# Nanobody substitutions against the UPF0102 protein SAMN02910406_01654

This site asks a binder to cover nonpolar surface while accommodating the charges around it. On the target, the UPF0102 protein SAMN02910406_01654 from Oscillospiraceae, strands present valines and aromatic rings among lysines and an arginine, next to a loop of mixed polarity. The binder is a 120-residue nanobody. All structures and outcomes here are computed, not measured, and real binding may differ.

Target: MQKKQNSRDIGEDYVCGYLRENGYEILERNFTVRGGEIDIIASQGNKIAFVEVKTRKVGALTTGESAITYTKKQRLIKTARVYLSKKNIKAFCRFDVAVVHHDGGKVVFFKYYRSAFDASSK

Starting nanobody: EVQLVESGGGLVQAGGSLRLSCAASGFTDNDYLMTWYRQAPGKEREWVAAIGPDGYAVYADSVKGRFTISRDNSKNTVYLQMNSLKPEDTAVYYCNVDVVLPDGSIKNYWGQGTQVTVSS

This is the structural model for those sequences.
């Protein structure tokens, strides 16, 4: 069975479910261009959310995980602009972060941050 | 600031029970994951049980059916009920909290640990 792929997808699947329950339509997953990738792209009304998903397995000893760096933010912003251009979309954009902790496919902790950063303000 | 204090450790005979407590202070809400870890002499620290803010709990295979994690949000305290204790459960037990910041980074806090010793 493909448990390794399912484990990597557990966080993204959960976040997609969360977004759908909150009225979002999932437009694309793992949108990739040279120099960048966006985990989930979703829409609600005239807003587009570009979502970064951070998934951790319970018991993984990771201390002081860094904030999304300036460089990472710029790559996400550039990638989002490519997406909007390719789709000819004119919408308000938002960059969100989701954090998922799981054990064997069971989500034990979930937090979603709307507007973790903004291309126009910071 | 977050502070975590474990208590309830001690010496117990195999087959006995202990209840550990982790009292948390410095939190403004209950939106965090709390995990019990243990570390035996000469071994790496390993997770034992974790509980989310809604009370959903998960357990390491080695303790399933014997240990129960629970939380009392009114007291900011998490408990680990340990039944049917075995000598291999001997370890220092630590509570750990991951606080997720708005930018997605995780700040991790540890207690000082409480010794559990199970004699045969």
């Amino acid at each position: 069975m493909q448990k390794k792929q399912n484990s990597r997808d557990i966080g993204e699947d959960y976040v997609c479910g969360y977004l759908r329950e909150n009225g979002y339509e999932i437009l694309e997953r793992n949108f990739t261009v040279r120099g960048g990738e966006i985990d989930i792209i979703a829409s609600q009304g005239n807003k587009i959310a570009f979502v970064e998903v951070k998934t951790r397995k319970v018991g993984a000893l990771t201390t002081g995980e860094s904030a999304i760096t300036y460089t990472k933010k710029q790559r996400l912003i550039k990638t989002a602009r490519v997406y909007l251009s390719k789709k000819n979309i004119k919408a308000f954009c938002r960059f969100d972060v989701a954090v998922v902790h799981h054990d064997g496919g069971k989500v034990v902790f979930f937090k979603y941050y709307r507007s973790a950063f903004d291309a126009s303000s910071k | 600031e977050v502070q975590l204090v474990e208590s309830g450790g001690g010496l117990v005979q195999a087959g006995g029970s202990l209840r550990l407590s982790c009292a948390a202070s410095g939190f403004t809400d209950n939106d965090y994951l709390m995990t019990w870890y243990r570390q035996a002499p000469g071994k790496e620290r390993e997770w034992v049980a974790a509980i989310g803010p809604d009370g959903y709990a998960v357990y390491a295979d080695s303790v399933k059916g014997r240990f129960t994690i629970s939380r009392d949000n009114s007291k900011n305290t998490v408990y680990l009920q340990m039944n049917s204790l075995k000598p291999e459960d001997t370890a220092v037990y630590y509570c750990n909290v991951d606080v997720v910041l708005p930018d997605g980074s995780i700040k991790n806090y540890w207690g000082q640990g409480t010794q559990v010793t199970v004699s045969s």

Numbering is sequential along each chain and follows no antibody scheme. Substitutions are always in the binder, and each variant is built on and compared with the incumbent, the best design so far.

Variant 1. Y32T, L33I and Y56W alter CDR1 and CDR2. Tyr32 grazes target Phe109, Leu33 rests on target His101, Val108 and Phe109, and Tyr56 lies against target Lys106 and Val108. Applied to this binder, the set is predicted to be highly detrimental to binding and is dropped. No reliable pose emerges. Branching closer to the backbone at position 33 may spoil the fit, but no single change can be blamed.

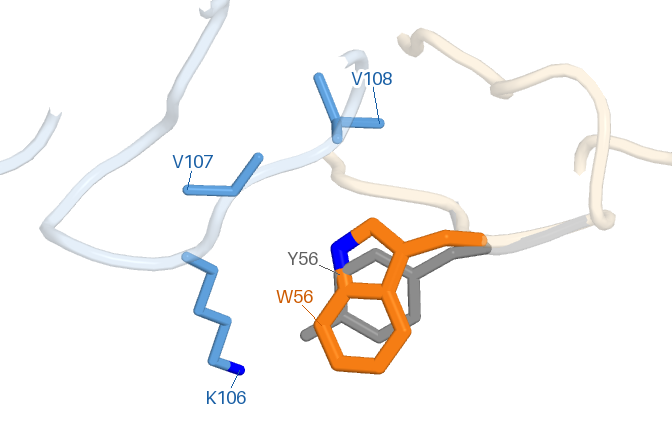
Y56W laid onto the earlier pose near target Lys106, Val107 and Val108, with the old side chain gray, the new one orange and target residues blue. These views use one predicted model apiece and draw its polar contacts as dashes; the description keeps to bonds found in a majority of the models.

Variant 2. Y32K comes with L101T and I106L in CDR3. Tyr32 skims target Phe109, Leu101 forms a backbone hydrogen bond to target Tyr113, and Ile106 brushes target Arg56, Gly64, Glu65 and His101. Carrying these, the binder is expected to attach far less firmly, so the incumbent stays. The pose is again uncertain. Both variants so far remove Tyr32, which might support its own loop, though neither isolates it.

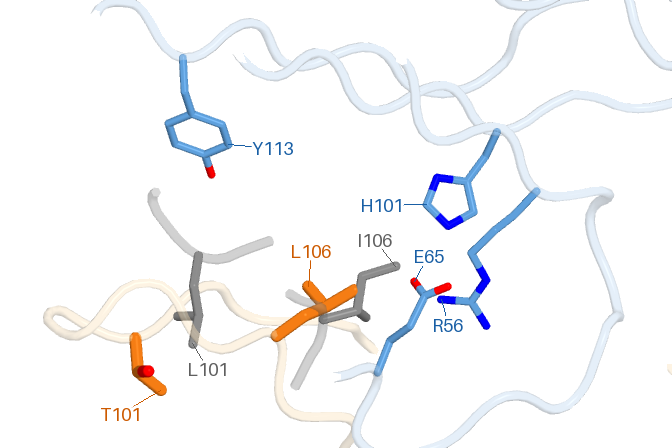
I106L and L101T laid onto the earlier pose, with target Arg56, Glu65, His101 and Tyr113.

Variant 3. D31N and P102S accompany I106L. Asp31 in CDR1 forms a salt bridge with target Lys111, Pro102 in CDR3 sits on target Tyr113, and Ile106 has only glancing contacts. Their predicted effect is to weaken binding, and none is kept. Without a dependable pose, losing a charge and loosening CDR3 are both plausible causes.

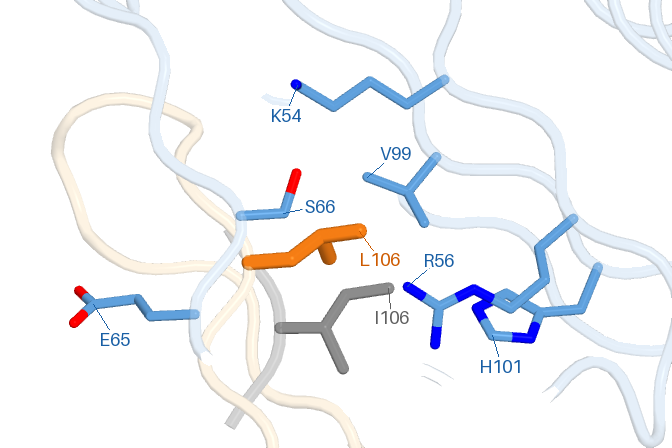
I106L with target Lys54, Arg56, Glu65, Ser66, Val99 and His101.

Variant 4. G52N adds a side chain in CDR2, where glycine scarcely reaches target Val108. Of the two designs, the better predicted binder is the variant, which becomes the incumbent. Asn52 hydrogen-bonds to the backbone of target Val108, probably helping by giving an exposed polar group on the strand a partner. Binder Asp103 also gains a salt bridge with target Lys73, and binder Ile106 settles against target Lys54, while Val58 of the binder loses contact with Val58 of the target.

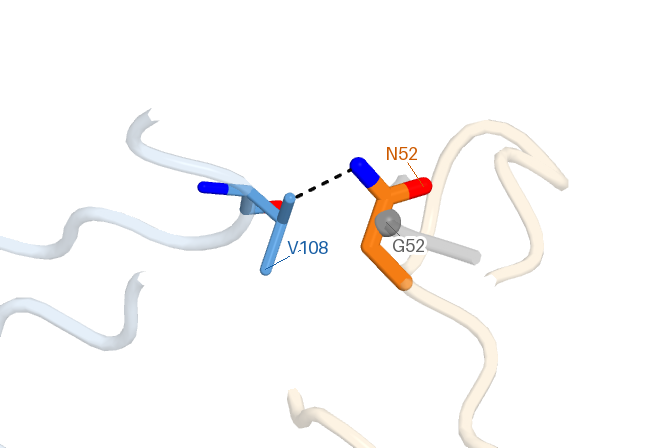
G52N beside target Val108.

Variant 5. I106L is made alone, replacing the isoleucine that now leans on target Lys54. The substitution is predicted to be about neutral for binding and is not adopted. Leu106 pairs backbone to backbone with target Ser66, binder Lys107 gains a salt bridge with target Glu65, and binder Asp31 adds a backbone hydrogen bond to target Lys111. These bring no net benefit, perhaps because water serves exposed polar groups equally well. The other substitutions in variants 2 and 3 become the likelier culprits there.

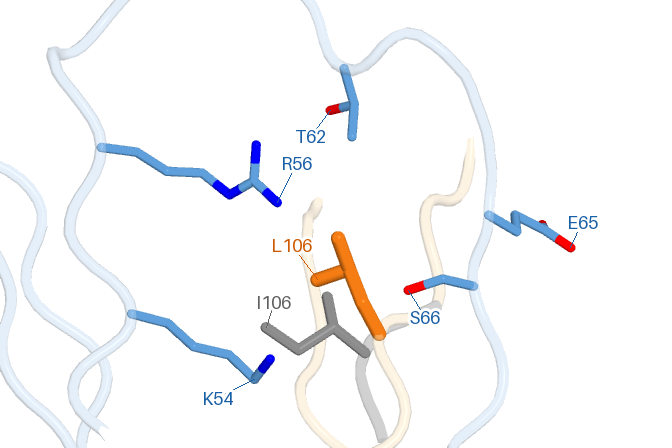
I106L with target Lys54, Arg56, Thr62, Glu65 and Ser66.

Variant 6. D31H, Y56W and D98E span all three CDRs. Asp31 and Asp98 form salt bridges with target Lys111 and Arg56, respectively, while Tyr56 hydrogen-bonds to target Lys106 and packs against it and Val108. With these changes the binder is expected to attach less firmly, and the incumbent stands. His31 lies on target Phe109 and Lys111 and bonds to the Phe110 backbone, but has no salt bridge. Trp56 retains only the Lys106 packing. Glu98 keeps the Arg56 bridge and adds a hydrogen bond to target His101. The lost charge at 31 may outweigh the gains, though the effects cannot be separated.

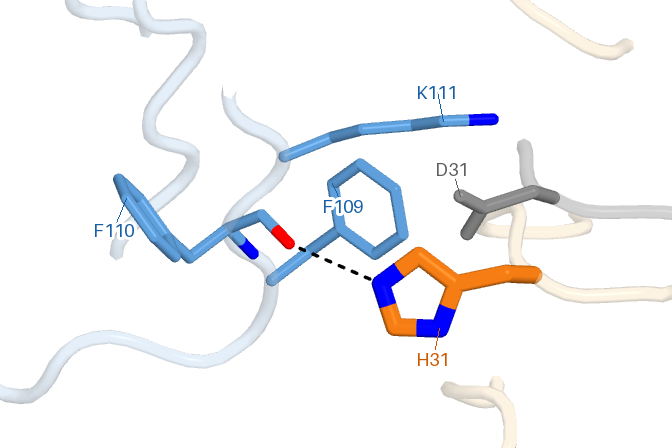
D31H with target Phe109, Phe110 and Lys111.

Variant 7. D31M alone replaces the aspartate paired with target Lys111. What it does to predicted binding is weaken it sharply, so Asp31 stays. Met31 finds no lasting contact, and binder Val58 comes away from target Asp103. An uncharged, greasy chain probably suits the lysine's surroundings poorly, consistent with the setbacks that included Asn31 or His31.

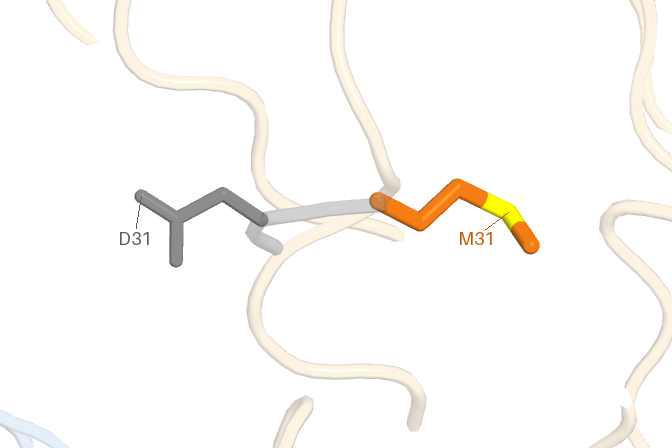
D31M with the old binder laid onto the new pose and no target residue close enough to draw.

Variant 8. Y56V is combined with V100F and L101N in CDR3. Tyr56 engages target Lys106 and Val108, Val100 rests on target Val99 and Tyr113, and Leu101 now has no stable contact. Neither variant nor incumbent is the clearly better predicted binder, so the incumbent remains. Phe100 spreads over target Arg56, Val99 and His101 and makes a backbone hydrogen bond to Tyr113. Val56 and Asn101 only graze target Lys106 and Tyr113, respectively, and the binder's contacts with target Lys73 and Lys54 disappear. Gains and losses may cancel.

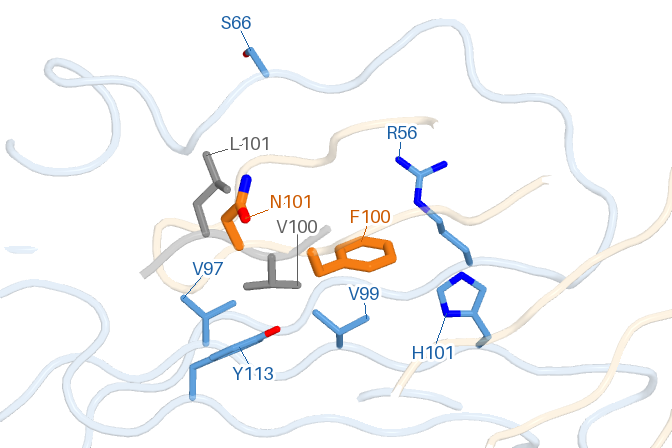
V100F and L101N with target Arg56, Ser66, Val97, Val99, His101 and Tyr113.

Variant 9. N108S shortens a CDR3 residue that just reaches target Arg56. It is predicted to be roughly neutral for binding and is set aside. Ser108 makes no persistent contact, suggesting that this position contributes little directly.

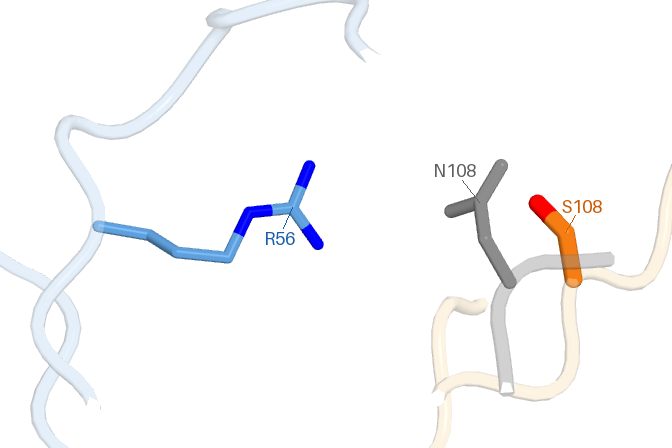
N108S near target Arg56.

Variant 10. N52I and Y56I in CDR2 join G104Q in CDR3. Asn52 bonds to the target Val108 backbone, Tyr56 engages target Lys106 and Val108, and Gly104 lies close to target Lys54, Ile68, Val97 and Ala116. Carrying all three, the binder is expected to hold much less firmly, and they are discarded. No trustworthy pose results. Isoleucine cannot supply the asparagine's hydrogen bond, and glutamine may crowd the space around the glycine, but neither explanation is isolated.

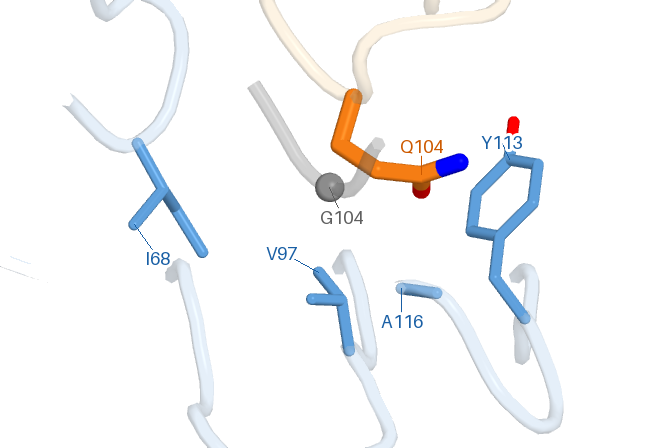
G104Q with target Ile68, Val97, Tyr113 and Ala116.

Variant 11. Y56F removes the hydroxyl from a tyrosine that hydrogen-bonds to target Lys106 and lies against it and Val108. Its predicted effect is to leave binding much as it is, and Tyr56 is retained. Phe56 preserves the packing, and binder Asn52 now also packs against target Val108. The hydroxyl's bond appears dispensable.

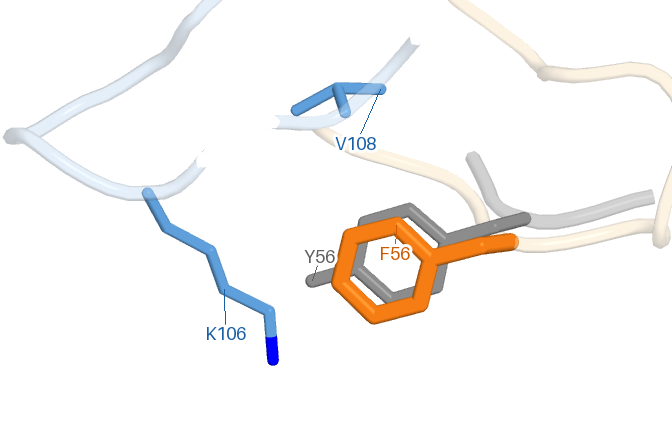
Y56F with target Lys106 and Val108.

Variant 12. D31E, Y56N and D98S alter the partners of target Lys111, of Lys106 and Val108, and of Arg56, respectively. Neither design comes out ahead in predicted binding, so the incumbent continues. Glu31 merely brushes target Phe109 and Lys111, Asn56 has no steady partner, Ser98 skims target Arg56, and binder Asp103 loses its bridge to target Lys73. The contacts do not explain why so much loss is tolerated. Negative charge near Lys111 may matter more than a fixed salt bridge, and the Arg56 bridge seems expendable.

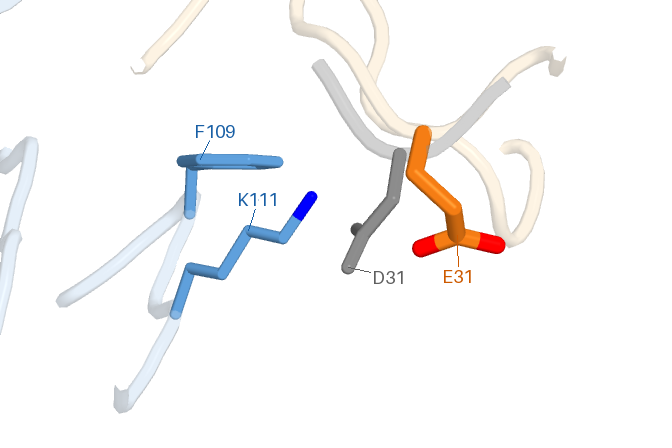
D31E with target Phe109 and Lys111.

Variant 13. N52S shortens the side chain that bonds to the target Val108 backbone. Applied alone, it is predicted to be detrimental to binding, so Asn52 stays. Ser52 makes only marginal contact with Val108. Like glycine, it seems too short to supply the hydrogen bond.

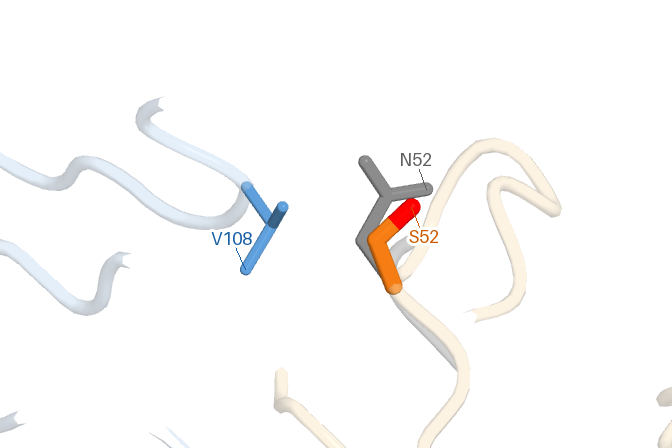
N52S beside target Val108.

Variant 14. D98P, V99L and N108S all fall in CDR3. Asp98 pairs with target Arg56, Val99 has no regular target contact, and Asn108 grazes Arg56. Carrying these, the binder is expected to attach far more firmly, and it becomes the incumbent with all three. Pro98 only brushes target His101, while Leu99 and Ser108 make no sustained contact. Binder Asp31, Asn52 and Pro102 gain packing against target Phe109, Val108 and Tyr113, respectively, although binder Val100 leaves Tyr113 and the Lys73 and Lys54 contacts lapse. The benefit is probably indirect, perhaps through a better-shaped CDR3. N108S was neutral alone, which points to D98P, V99L or the combination.

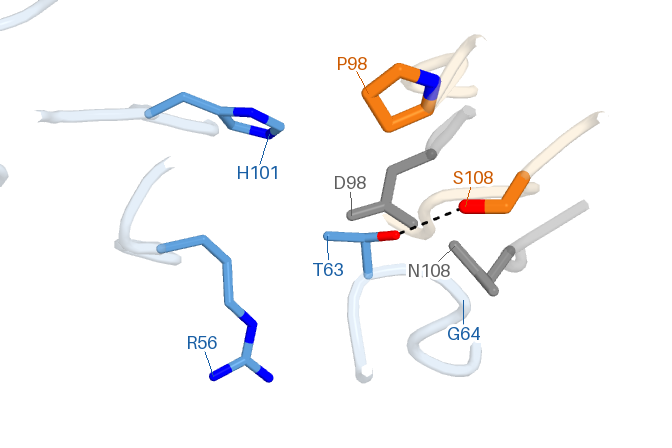
D98P and N108S with target Arg56, Thr63, Gly64 and His101.

Variant 15. N52G, P98E and L99V replace the asparagine bonded to and packed against target Val108, the proline skimming target His101, and a leucine without steady contact. Of the two designs, the incumbent is by far the better predicted binder and is kept. Gly52 hardly reaches Val108, Val99 still has no partner, and Glu98 restores a salt bridge with target Arg56. Binder Asp31, Val100 and Ser105 lose their packing on target Phe109, Lys111 and Ser66, respectively. The restored bridge apparently cannot offset losing the Asn52 bond and the Pro98 and Leu99 pair.

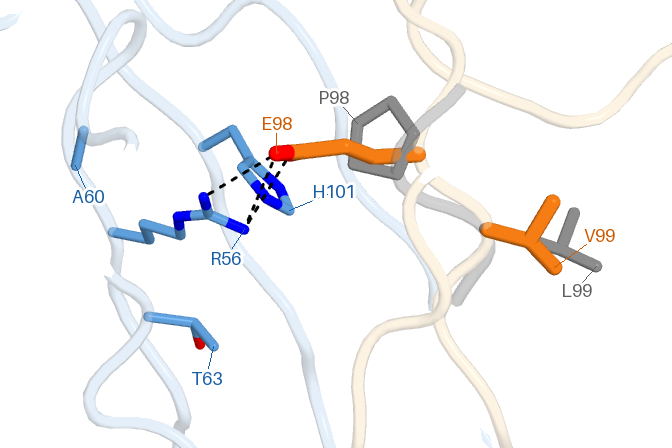
P98E and L99V with target Arg56, Ala60, Thr63 and His101.

The best design overall is variant 14, carrying G52N, D98P, V99L and N108S. It has a confidently modelled interface and is predicted to bind far better than the starting nanobody.

Final nanobody: EVQLVESGGGLVQAGGSLRLSCAASGFTDNDYLMTWYRQAPGKEREWVAAINPDGYAVYADSVKGRFTISRDNSKNTVYLQMNSLKPEDTAVYYCNVPLVLPDGSIKSYWGQGTQVTVSS

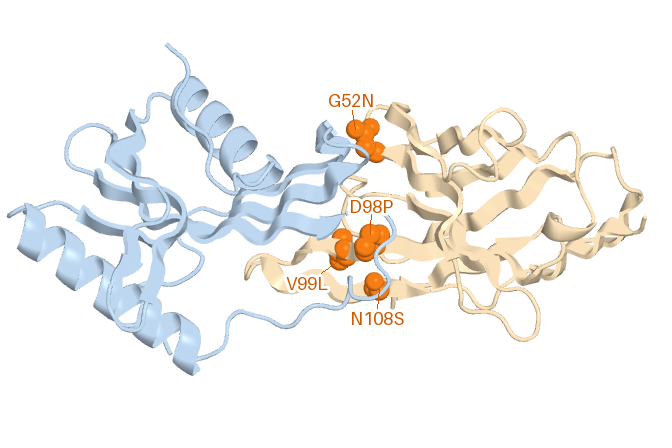
The final complex, with the target pale blue, the binder pale orange and side chains that differ from the start as orange spheres.

The predictions favor a binder that combines nonpolar packing with well-placed polar groups. The clearest preferences are asparagine at binder position 52, reaching the target Val108 backbone, and an acidic residue at 31, near target Lys111. Binder Leu33 and Pro53 cover target Phe109, framework Tyr37 and Trp47 meet the target loop around Gly59, and binder Val100 and Pro102 rest on target Val99 and Tyr113, though none of these is tested alone. At the base of CDR3, Pro98 with Leu99 is favored over an acid paired with target Arg56. Binder positions 56, 106 and 108 tolerate some variation.

The predictions argue against methionine at 31 and glycine or serine at 52. They also suggest caution in replacing binder Tyr32 or Gly104, although that evidence comes only from combined substitutions. Extra salt bridges and hydrogen bonds do not by themselves ensure better predicted binding at this site.